The target is the core-binding domain of the tyrosine recombinase XerC from Brucella suis biovar 1: ADLAAAREEWLKSLKTMRRLSDNTLIAYERDTRQFLQFLTGHLGEPPSLKEIGNLRIADLRSFLANRRNDGAGARTLGRGLAGVRSLLRHLE

The starting binder is a 115-residue nanobody: QLQLVESGGGLVQAGGSMRLSCAASRNIILYTMGWHRQAPGKQRELVAKIGNERTEYADSVKGRFTISRDNTKNTVYLQMNSLKVEDTAVYYCAAFSLATGKNYWGQGTQVTVSS

Here is the predicted structure of the unmutated complex.
């Protein structure tokens, strides 16, 4: 629950600051929504912030693989995670 | 910027015990924390790491060393028991950030085990 609330505050701050293109904001919203969905499926419940400290690179690879299987456009790990990394930097 | 400061190192007799502490300048809940060491003339090696739910130890220290964390104090500990001369090294605290893909390092603390 606390991760979902943190994401909503992060998105609000990005929109208020108006420093990102509309396309970037759309991608960030989509990428982070899908990331939280991935974590929820993995855990069986809504994720908390502490779950971030347990994640490994292989977990991120699984997330990207799930996005490809759902018909999302292909992205490399570094490019496909920009929104997720921006959220995490905000929370750190 | 995340800063890590180690303490607790020093001189100890073989068979003795020592506890290292690592104080972080901010909340550590999002980081995988760890201890590494570097003996003279050797490469830096992982000793132990700890997420919020799992730990991992180098084979050479299993059963002797215990890593723990206290998120409310932003502190990570390494309890070292049954110390051997081979444990002599500079011990470094590390924090892995998934957000940046990088480790952040402390300055290190010397541990010297004498026979």
């Amino acid at each position: 629950a606390d991760l979902a609330a943190a994401r909503e505050e992060w998105l609000k701050s990005l929109k208020t600051m108006r420093r990102l293109s509309d396309n970037t904001l759309i991608a960030y919203e989509r990428d982070t929504r899908q990331f939280l969905q991935f974590l929820t499926g993995h855990l069986g419940e809504p994720p908390s912030l502490k779950e971030i400290g347990n994640l490994r690179i292989a977990d991120l690879r699984s997330f990207l693989a799930n996005r490809r299987n759902d018909g999302a456009g292909a992205r490399t790990l570094g490019r496909g995670l920009a929104g997720v990394r921006s959220l995490l930097r905000h929370l750190e | 910027q995340l800063q890590l400061v180690e303490s607790g190192g020093g001189l100890v007799q073989a068979g003795g015990s020592m506890r290292l502490s690592c104080a972080a300048s901010r909340n550590i809940i999002l980081y995988t924390m760890g201890w590494h060491r570097q003996a003279p003339g050797k490469q830096r090696e992982l000793v132990a790491k700890i997420g919020n739910e799992r730990t991992e130890y180098a084979d050479s220290v299993k059963g002797r060393f215990t890593i723990s964390r206290d998120n409310t104090k932003n502190t990570v500990y390494l309890q070292m028991n049954s110390l051997k001369v081979e444990d002599t090294a500079v011990y470094y605290c590390a924090a892995f950030s998934l957000a940046t893909g990088k480790n952040y390092w402390g300055q290190g603390t010397q541990v010297t085990v004498s026979s």

The site spans target residues Leu49 to Leu60 and Arg85 to Glu92. It is mostly helical, with Leu55, Arg56 and Glu92 in loops, and it mixes leucines and isoleucines with polar and charged side chains. Numbering runs sequentially along each chain and follows no antibody scheme.

All structures and outcomes here are model predictions, and experiments might show something different. Each mutant is built on and compared with the best design so far, called the template, and its mutations are carried forward only if it ranks higher. Mutated positions always belong to the binder.

## Mutant 1: positions 54, 97 and 99

Relative to the starting template, a mutant with glutamate in place of Arg54, histidine in place of Ser97 and tyrosine in place of Ala99 is predicted to bind worse. The CDR2 glutamate ought to relieve repulsion from target Arg56. In CDR3, however, Ser97 hydrogen-bonds to target Glu92 and Ala99 rests against target Leu88 and Arg89, where rings may be too large. No reliable complex emerges to test this idea.

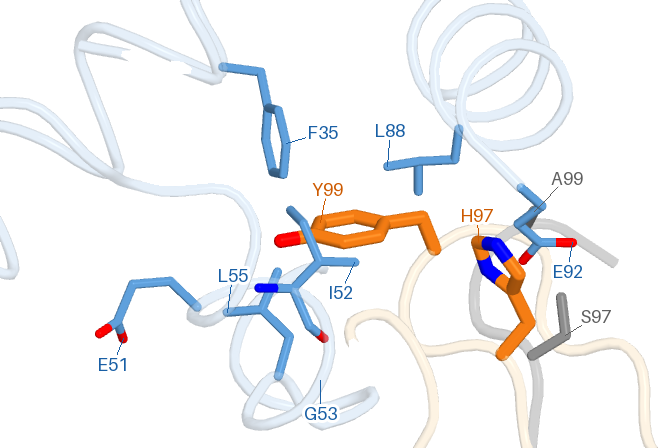
Tyr99 and His97 are overlaid on the template's pose near target Leu88 and Glu92, with old side chains gray, new ones orange and target residues blue. In every panel, a dashed line is a polar contact in that particular model; only those that persist from model to model count as bonds in the text.

## Mutant 2: position 97

Alanine in place of Ser97 has a strongly unfavorable predicted effect on binding. The mutation removes only the hydroxyl that bonds to target Glu92, yet the model can no longer place the binder with confidence. That hydrogen bond probably helps anchor CDR3.

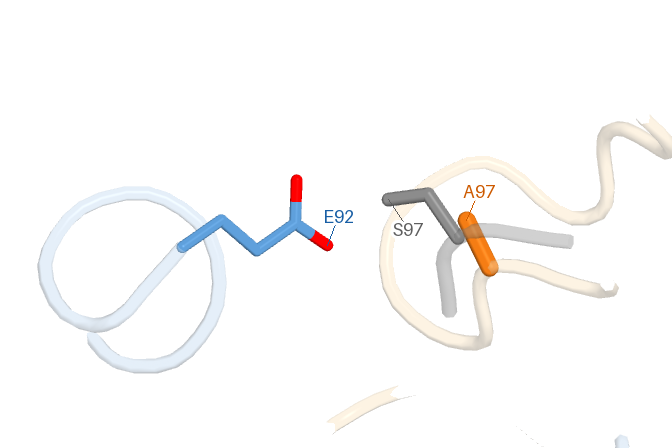
Alanine replaces Ser97 beside target Glu92.

## Mutant 3: positions 29, 49 and 98

The model estimates that methionine in place of Ile29, leucine in place of Lys49 and isoleucine in place of Leu98 together boost binding. Met29 keeps the CDR1 contact with target Lys50, while Leu49 removes a positive charge near target Arg56. Ile98 retains the packing against target Leu55, Leu60 and Leu88 and extends it to Arg56 and Ile57. Reduced repulsion and a closer fit are both plausible causes. This mutant becomes the template.

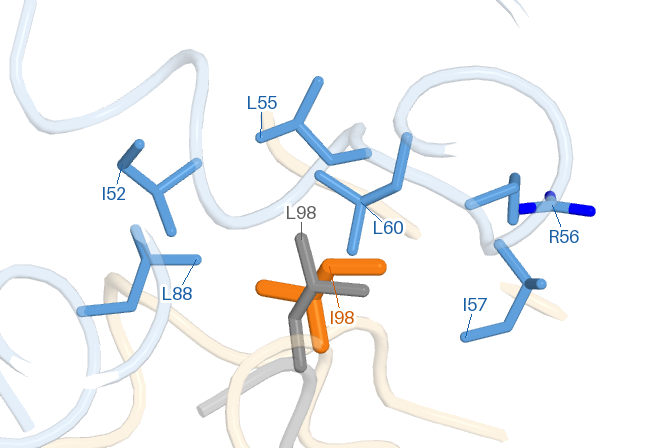
Isoleucine replaces Leu98 among target Leu55, Arg56, Ile57, Leu60 and Leu88.

## Mutant 4: positions 30, 56 and 98

The thing to know about alanine in place of Leu30, glutamine in place of Glu56 and threonine in place of Ile98 is that they greatly weaken the predicted interaction. In the template, Leu30 lies against target Ile52, Leu91 and Glu92, Glu56 forms a salt bridge with target Arg56, and Ile98 covers the patch around target Leu55. The mutant has no dependable pose, perhaps because it sheds hydrophobic surface and a complementary charge at once.

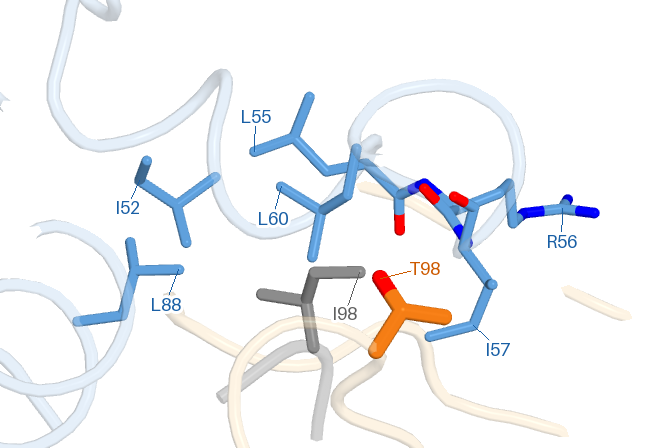
Threonine in place of Ile98 is overlaid on the template's pose near target Leu55, Leu60 and Leu88.

## Mutant 5: position 51

Set against the template, aspartate in place of Gly51 comes out better in the prediction. This CDR2 glycine only grazes target Gly53 and Asn54, whereas aspartate rests against Asn54 and forms a salt bridge with target Arg56. Elsewhere, binder Arg26 and Glu53 gain hydrogen bonds to the target and Thr32 loses its own. The added packing and charge pairing probably explain the gain, and Asp51 joins the template.

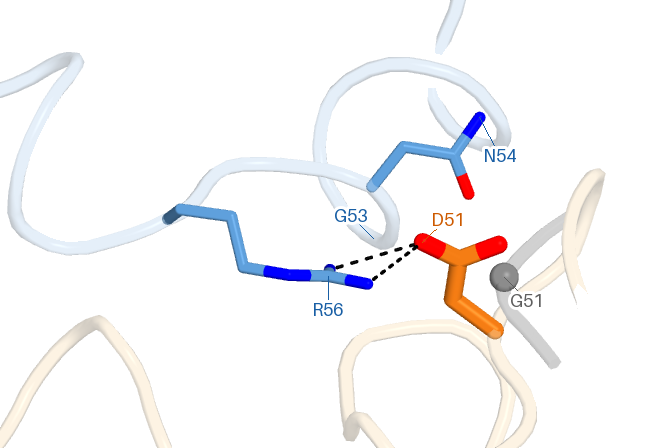
Aspartate replaces Gly51 near target Gly53, Asn54 and Arg56.

## Mutant 6: positions 29, 51 and 100

Relative to the template, a mutant with isoleucine in place of Met29, asparagine in place of Asp51 and tyrosine in place of Thr100 is expected to bind better. Ile29 still meets target Lys50, and Asn51 stays against target Asn54 without the salt bridge. Thr100 hardly reaches the target, but the tyrosine lies against target Arg89 and Glu92. Binder Thr32 also regains its bond to the backbone of target Gly53. The larger CDR3 surface may help, though its share is not isolated. This mutant becomes the template.

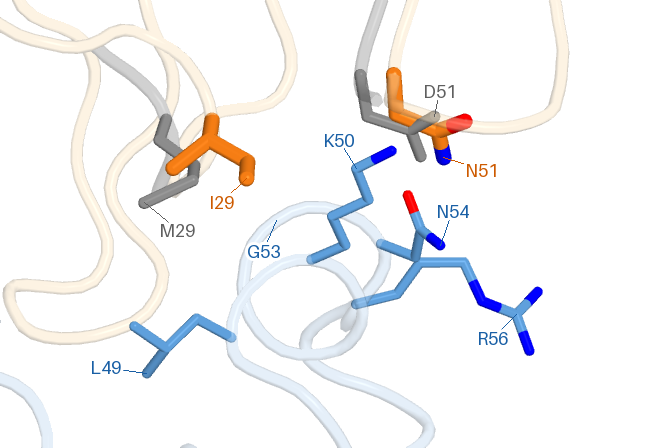
Isoleucine replaces Met29 and asparagine replaces Asp51 near target Lys50, Asn54 and Arg56.

## Mutant 7: position 31

The computed effect of arginine in place of Tyr31 is unfavorable for binding. The CDR1 tyrosine leans on target Glu92 and hydrogen-bonds to it. Arginine offers a salt bridge there, but binder Ile29 loses contact with target Lys50, and Leu30 with target Leu91 and Glu92. The charge pair apparently fails to repay the disturbance to its neighbors.

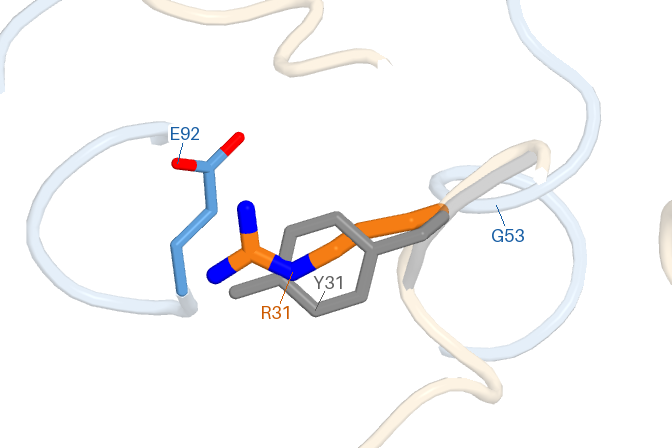
Arginine replaces Tyr31 near target Gly53 and Glu92.

## Mutant 8: positions 29, 51 and 98

The model estimates that valine in place of Ile29, glycine in place of Asn51 and leucine in place of Ile98 sharply diminish binding. Val29 still meets target Lys50, and Leu98 keeps the isoleucine's partners while also touching target Leu88. The visible loss is packing against target Asn54, from binder positions 51 and 53. Since polar contacts also appear elsewhere, the size of the drop is not well explained.

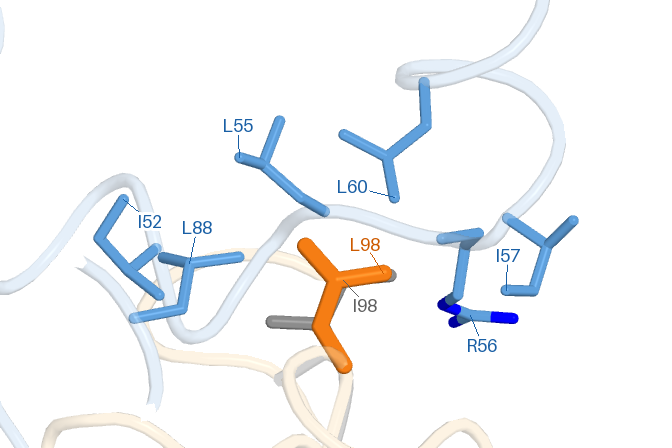
Leucine replaces Ile98 among target Leu55, Ile57, Leu60 and Leu88.

## Mutant 9: positions 31, 100 and 101

Together, alanine in place of Tyr31, valine in place of Tyr100 and alanine in place of Gly101 greatly weaken the modelled interaction. Ala31 no longer reaches target Glu92, and Val100 only brushes target Arg89. Ala101 gains contact with target Ile57, but a methyl group seems poor compensation for the aromatic rings.

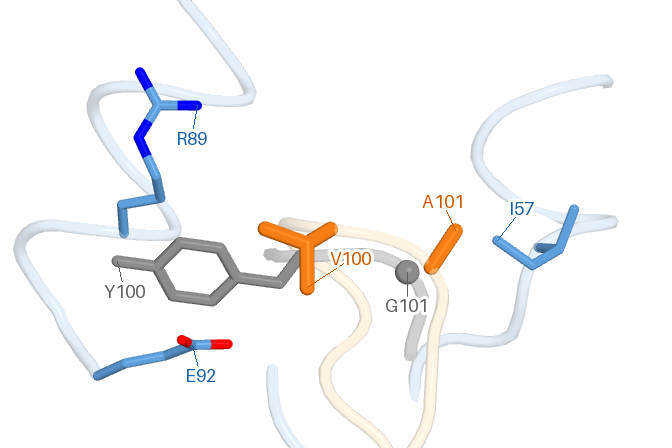
Valine replaces Tyr100 and alanine replaces Gly101 near target Ile57, Arg89 and Glu92.

## Mutant 10: positions 32, 52 and 53

Against the template, a mutant with tyrosine in place of Thr32, aspartate in place of Asn52 and asparagine in place of Glu53 is computed to be far worse. Thr32 normally bonds to the backbone of target Gly53, and Asn52 to that of target Lys50. Tyrosine may be too bulky for so close an approach, and aspartate lacks asparagine's hydrogen-bond donor. Without a trustworthy pose, both explanations remain inferences.

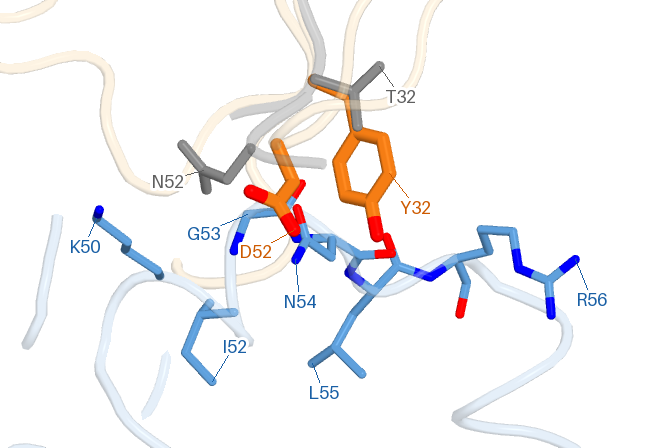
Asp52 and Tyr32 are overlaid on the template's pose near target Lys50, Gly53 and Asn54.

## Mutant 11: position 51

Relative to the template, tyrosine in place of Asn51 is predicted to bind far worse. The ring keeps the contact with target Asn54 and adds target Arg56, while binder Glu53 trades its packing on Asn54 for a backbone hydrogen bond. These contacts do not account for the loss, although the position may simply suit a compact side chain.

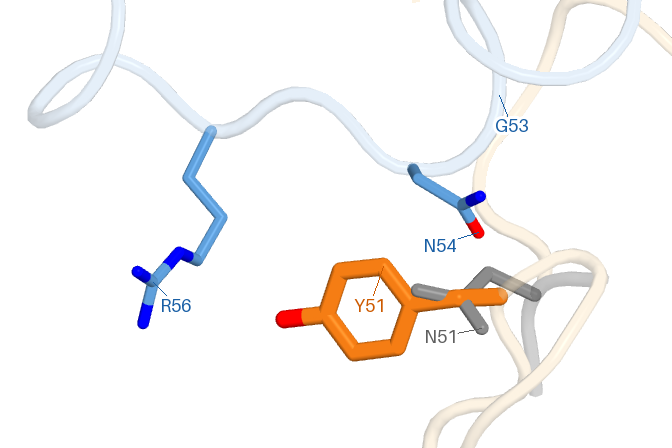
Tyrosine replaces Asn51 near target Asn54 and Arg56.

## Mutant 12: position 31

Aspartate in place of Tyr31 is highly unfavorable for predicted binding. It removes the ring and hydroxyl that engage target Glu92 and would bring a negative charge near that glutamate. Lost packing and repulsion could explain why the model finds no convincing complex.

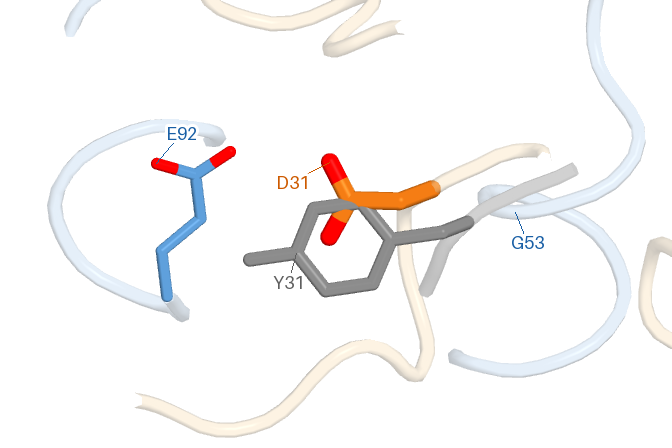
Aspartate replaces Tyr31, with target Gly53 and Glu92 shown.

## Mutant 13: positions 51, 53 and 100

By the model's estimate, glycine in place of Asn51, threonine in place of Glu53 and arginine in place of Tyr100 diminish binding. Thr53 removes a like charge near target Glu51 and hydrogen-bonds to target Asn54, but Gly51 gives up its packing there. Arg100 forms a salt bridge with target Glu92 while sitting close to the positive target Arg89, and binder Tyr31 loses its hydrogen bond. Those costs seem to outweigh the gains.

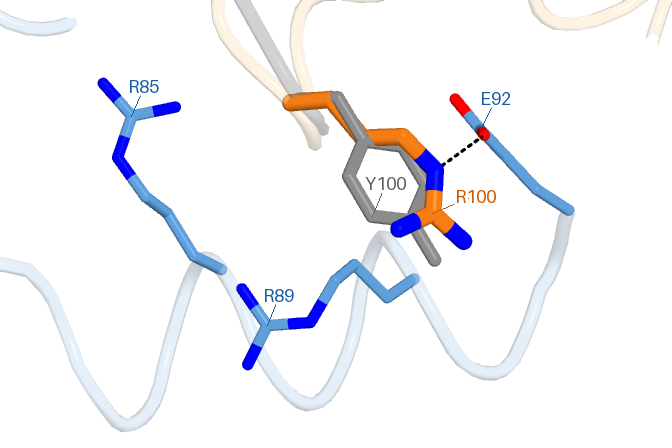
Arginine replaces Tyr100 near target Arg85, Arg89 and Glu92.

## Mutant 14: positions 31, 51 and 100

The thing to know about phenylalanine in place of Tyr31, glycine in place of Asn51 and arginine in place of Tyr100 is that they weaken the predicted interaction. Phe31 still rests on target Glu92 but cannot hydrogen-bond to it. Gly51 and Arg100 behave as in the previous mutant, so the missing hydroxyl cannot be blamed on its own.

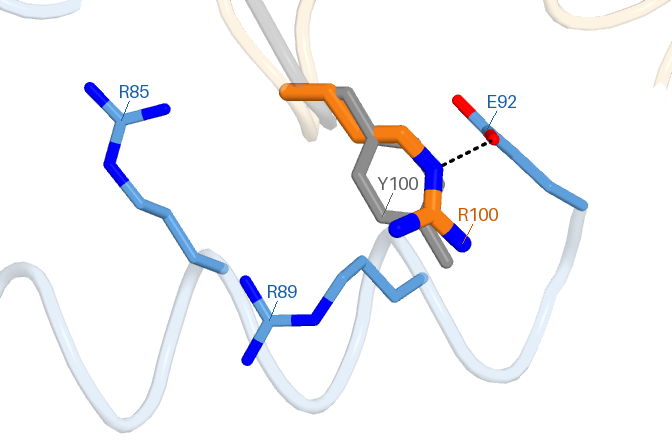
Arginine stands in place of Tyr100 beside target Arg85, Arg89 and Glu92.

## Mutant 15: position 98

Compared with the template, arginine in place of Ile98 comes out far worse in the prediction. Ile98 nestles against target Leu55, Arg56, Ile57 and Leu60. Arginine would push a positive charge into this largely hydrophobic patch, next to another arginine, which probably explains why the binder cannot be placed reliably.

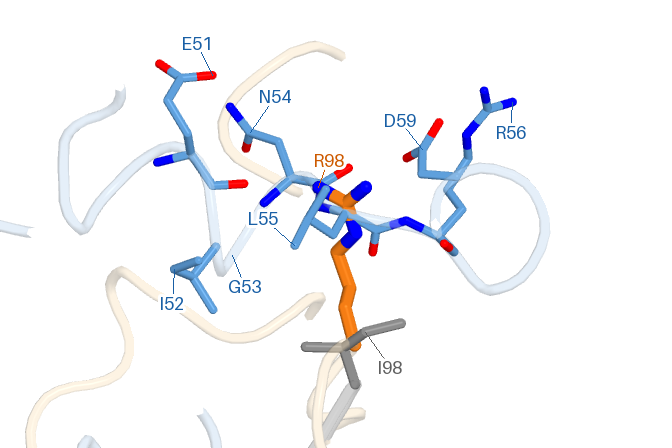
Arginine in place of Ile98 is overlaid on the template's pose near target Leu55, Arg56 and Asp59.

## Mutant 16: positions 33, 51 and 98

Relative to the template, a mutant with leucine in place of Met33, glycine in place of Asn51 and leucine in place of Ile98 is expected to bind worse. Position 33 makes no lasting target contact with either side chain, and Leu98 still covers the hydrophobic patch. Lost packing against target Asn54 is again a plausible cause, though the mutations are not separated.

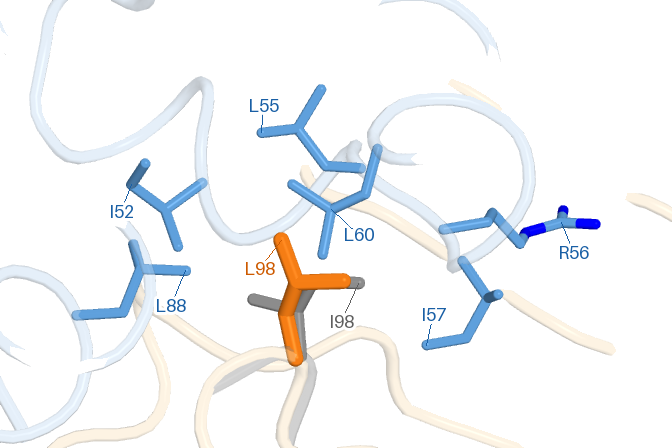
Leucine stands in place of Ile98 near target Leu55, Ile57, Leu60 and Leu88.

## Mutant 17: positions 52, 98 and 100

Threonine in place of Asn52, arginine in place of Ile98 and leucine in place of Tyr100 have a very unfavorable computed effect on binding. No credible pose results. Arg98 alone suffices for that in mutant 15, so we learn little about disturbing Asn52 at target Lys50 or Tyr100 at target Arg89 and Glu92.

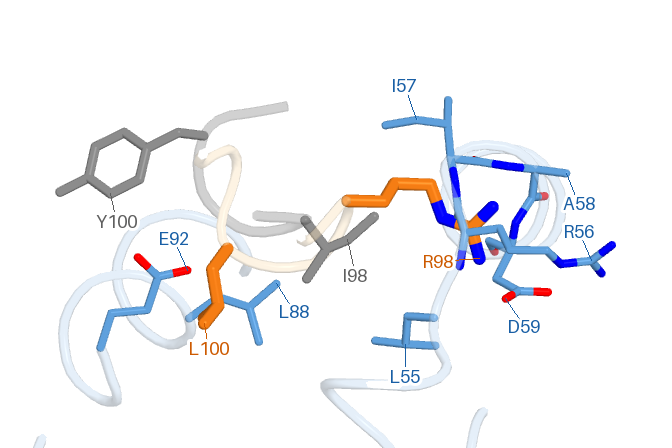
Arg98 and Leu100 are overlaid on the template's pose near target Leu55, Arg56, Leu88 and Glu92.

## Mutant 18: positions 31, 52 and 96

The model estimates that threonine in place of Tyr31, valine in place of Asn52 and histidine in place of Phe96 greatly diminish binding. Threonine is probably too short to reach target Glu92, valine's side chain cannot bond to the backbone of target Lys50, and histidine is a more polar partner for target Ile57. The pose is uncertain, and any of these could contribute.

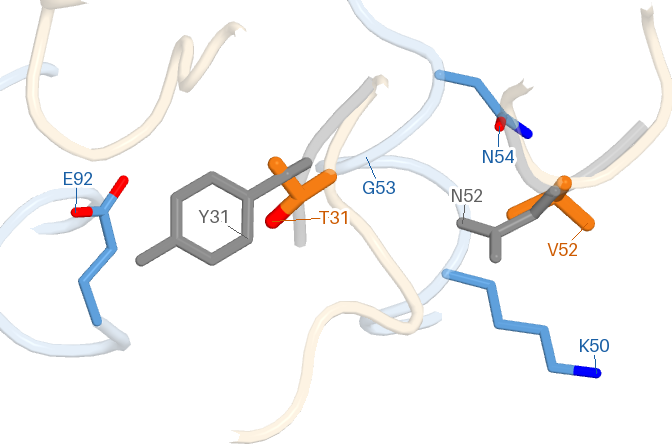
Val52 and Thr31 are overlaid on the template's pose near target Lys50, Asn54 and Glu92.

## Mutant 19: positions 29, 30 and 51

Together, leucine in place of Ile29, isoleucine in place of Leu30 and glycine in place of Asn51 weaken the predicted interaction. In CDR1, contact with target Leu49 merely passes from position 30 to position 29. Gly51 once more gives up packing against target Asn54, making it the likeliest contributor.

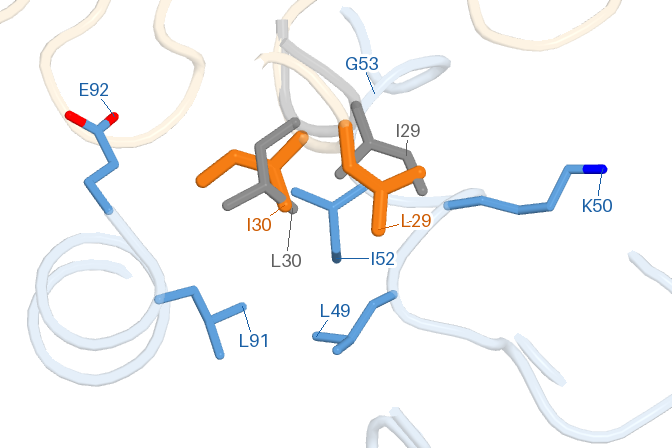
Isoleucine replaces Leu30 and leucine replaces Ile29 near target Leu49, Lys50, Ile52 and Leu91.

## What the predictions favor

The best design overall is mutant 6: QLQLVESGGGLVQAGGSMRLSCAASRNIILYTMGWHRQAPGKQRELVALINNERTEYADSVKGRFTISRDNTKNTVYLQMNSLKVEDTAVYYCAAFSIAYGKNYWGQGTQVTVSS

It differs from the start by Leu49, Asn51, Ile98 and Tyr100. Its interface is modelled with confidence, and it is predicted to bind far better than the start.

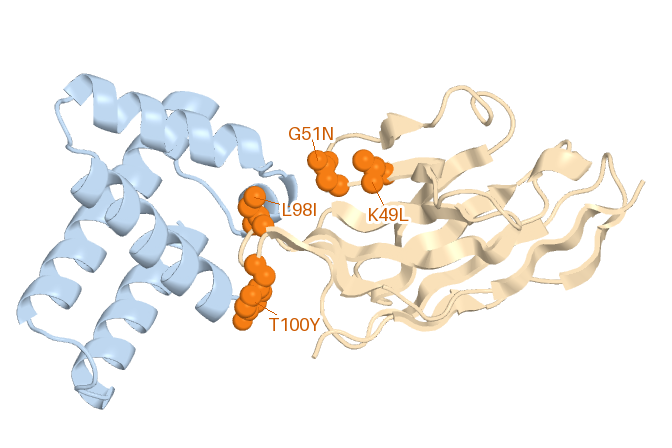
The final complex shows the target in pale blue and the binder in pale orange, with side chains that differ from the start as orange spheres.

The predictions favor aliphatic side chains on the target's hydrophobic patches: binder Ile98 against target Leu55, Ile57 and Leu60, and binder Leu30 against target Leu49, Ile52 and Leu91. Around target Glu92 they favor neutral partners, namely the small hydroxyl-bearing Ser97 and tyrosines at 31 and 100. Along target Lys50 to Asn54, binder Thr32 and Asn52 supply hydrogen bonds to the backbone, though neither is varied alone. Position 51 does best with a compact polar residue, aspartate or asparagine, and an uncharged residue at 49 may help beside target Arg56.

The predictions argue against removing the hydroxyl at 97, placing arginine at 98, putting either charge at 31, or using glycine or tyrosine at 51. They also caution against adding arginine just to pair with target Glu92, since every mutant that gains that salt bridge ranks below its template.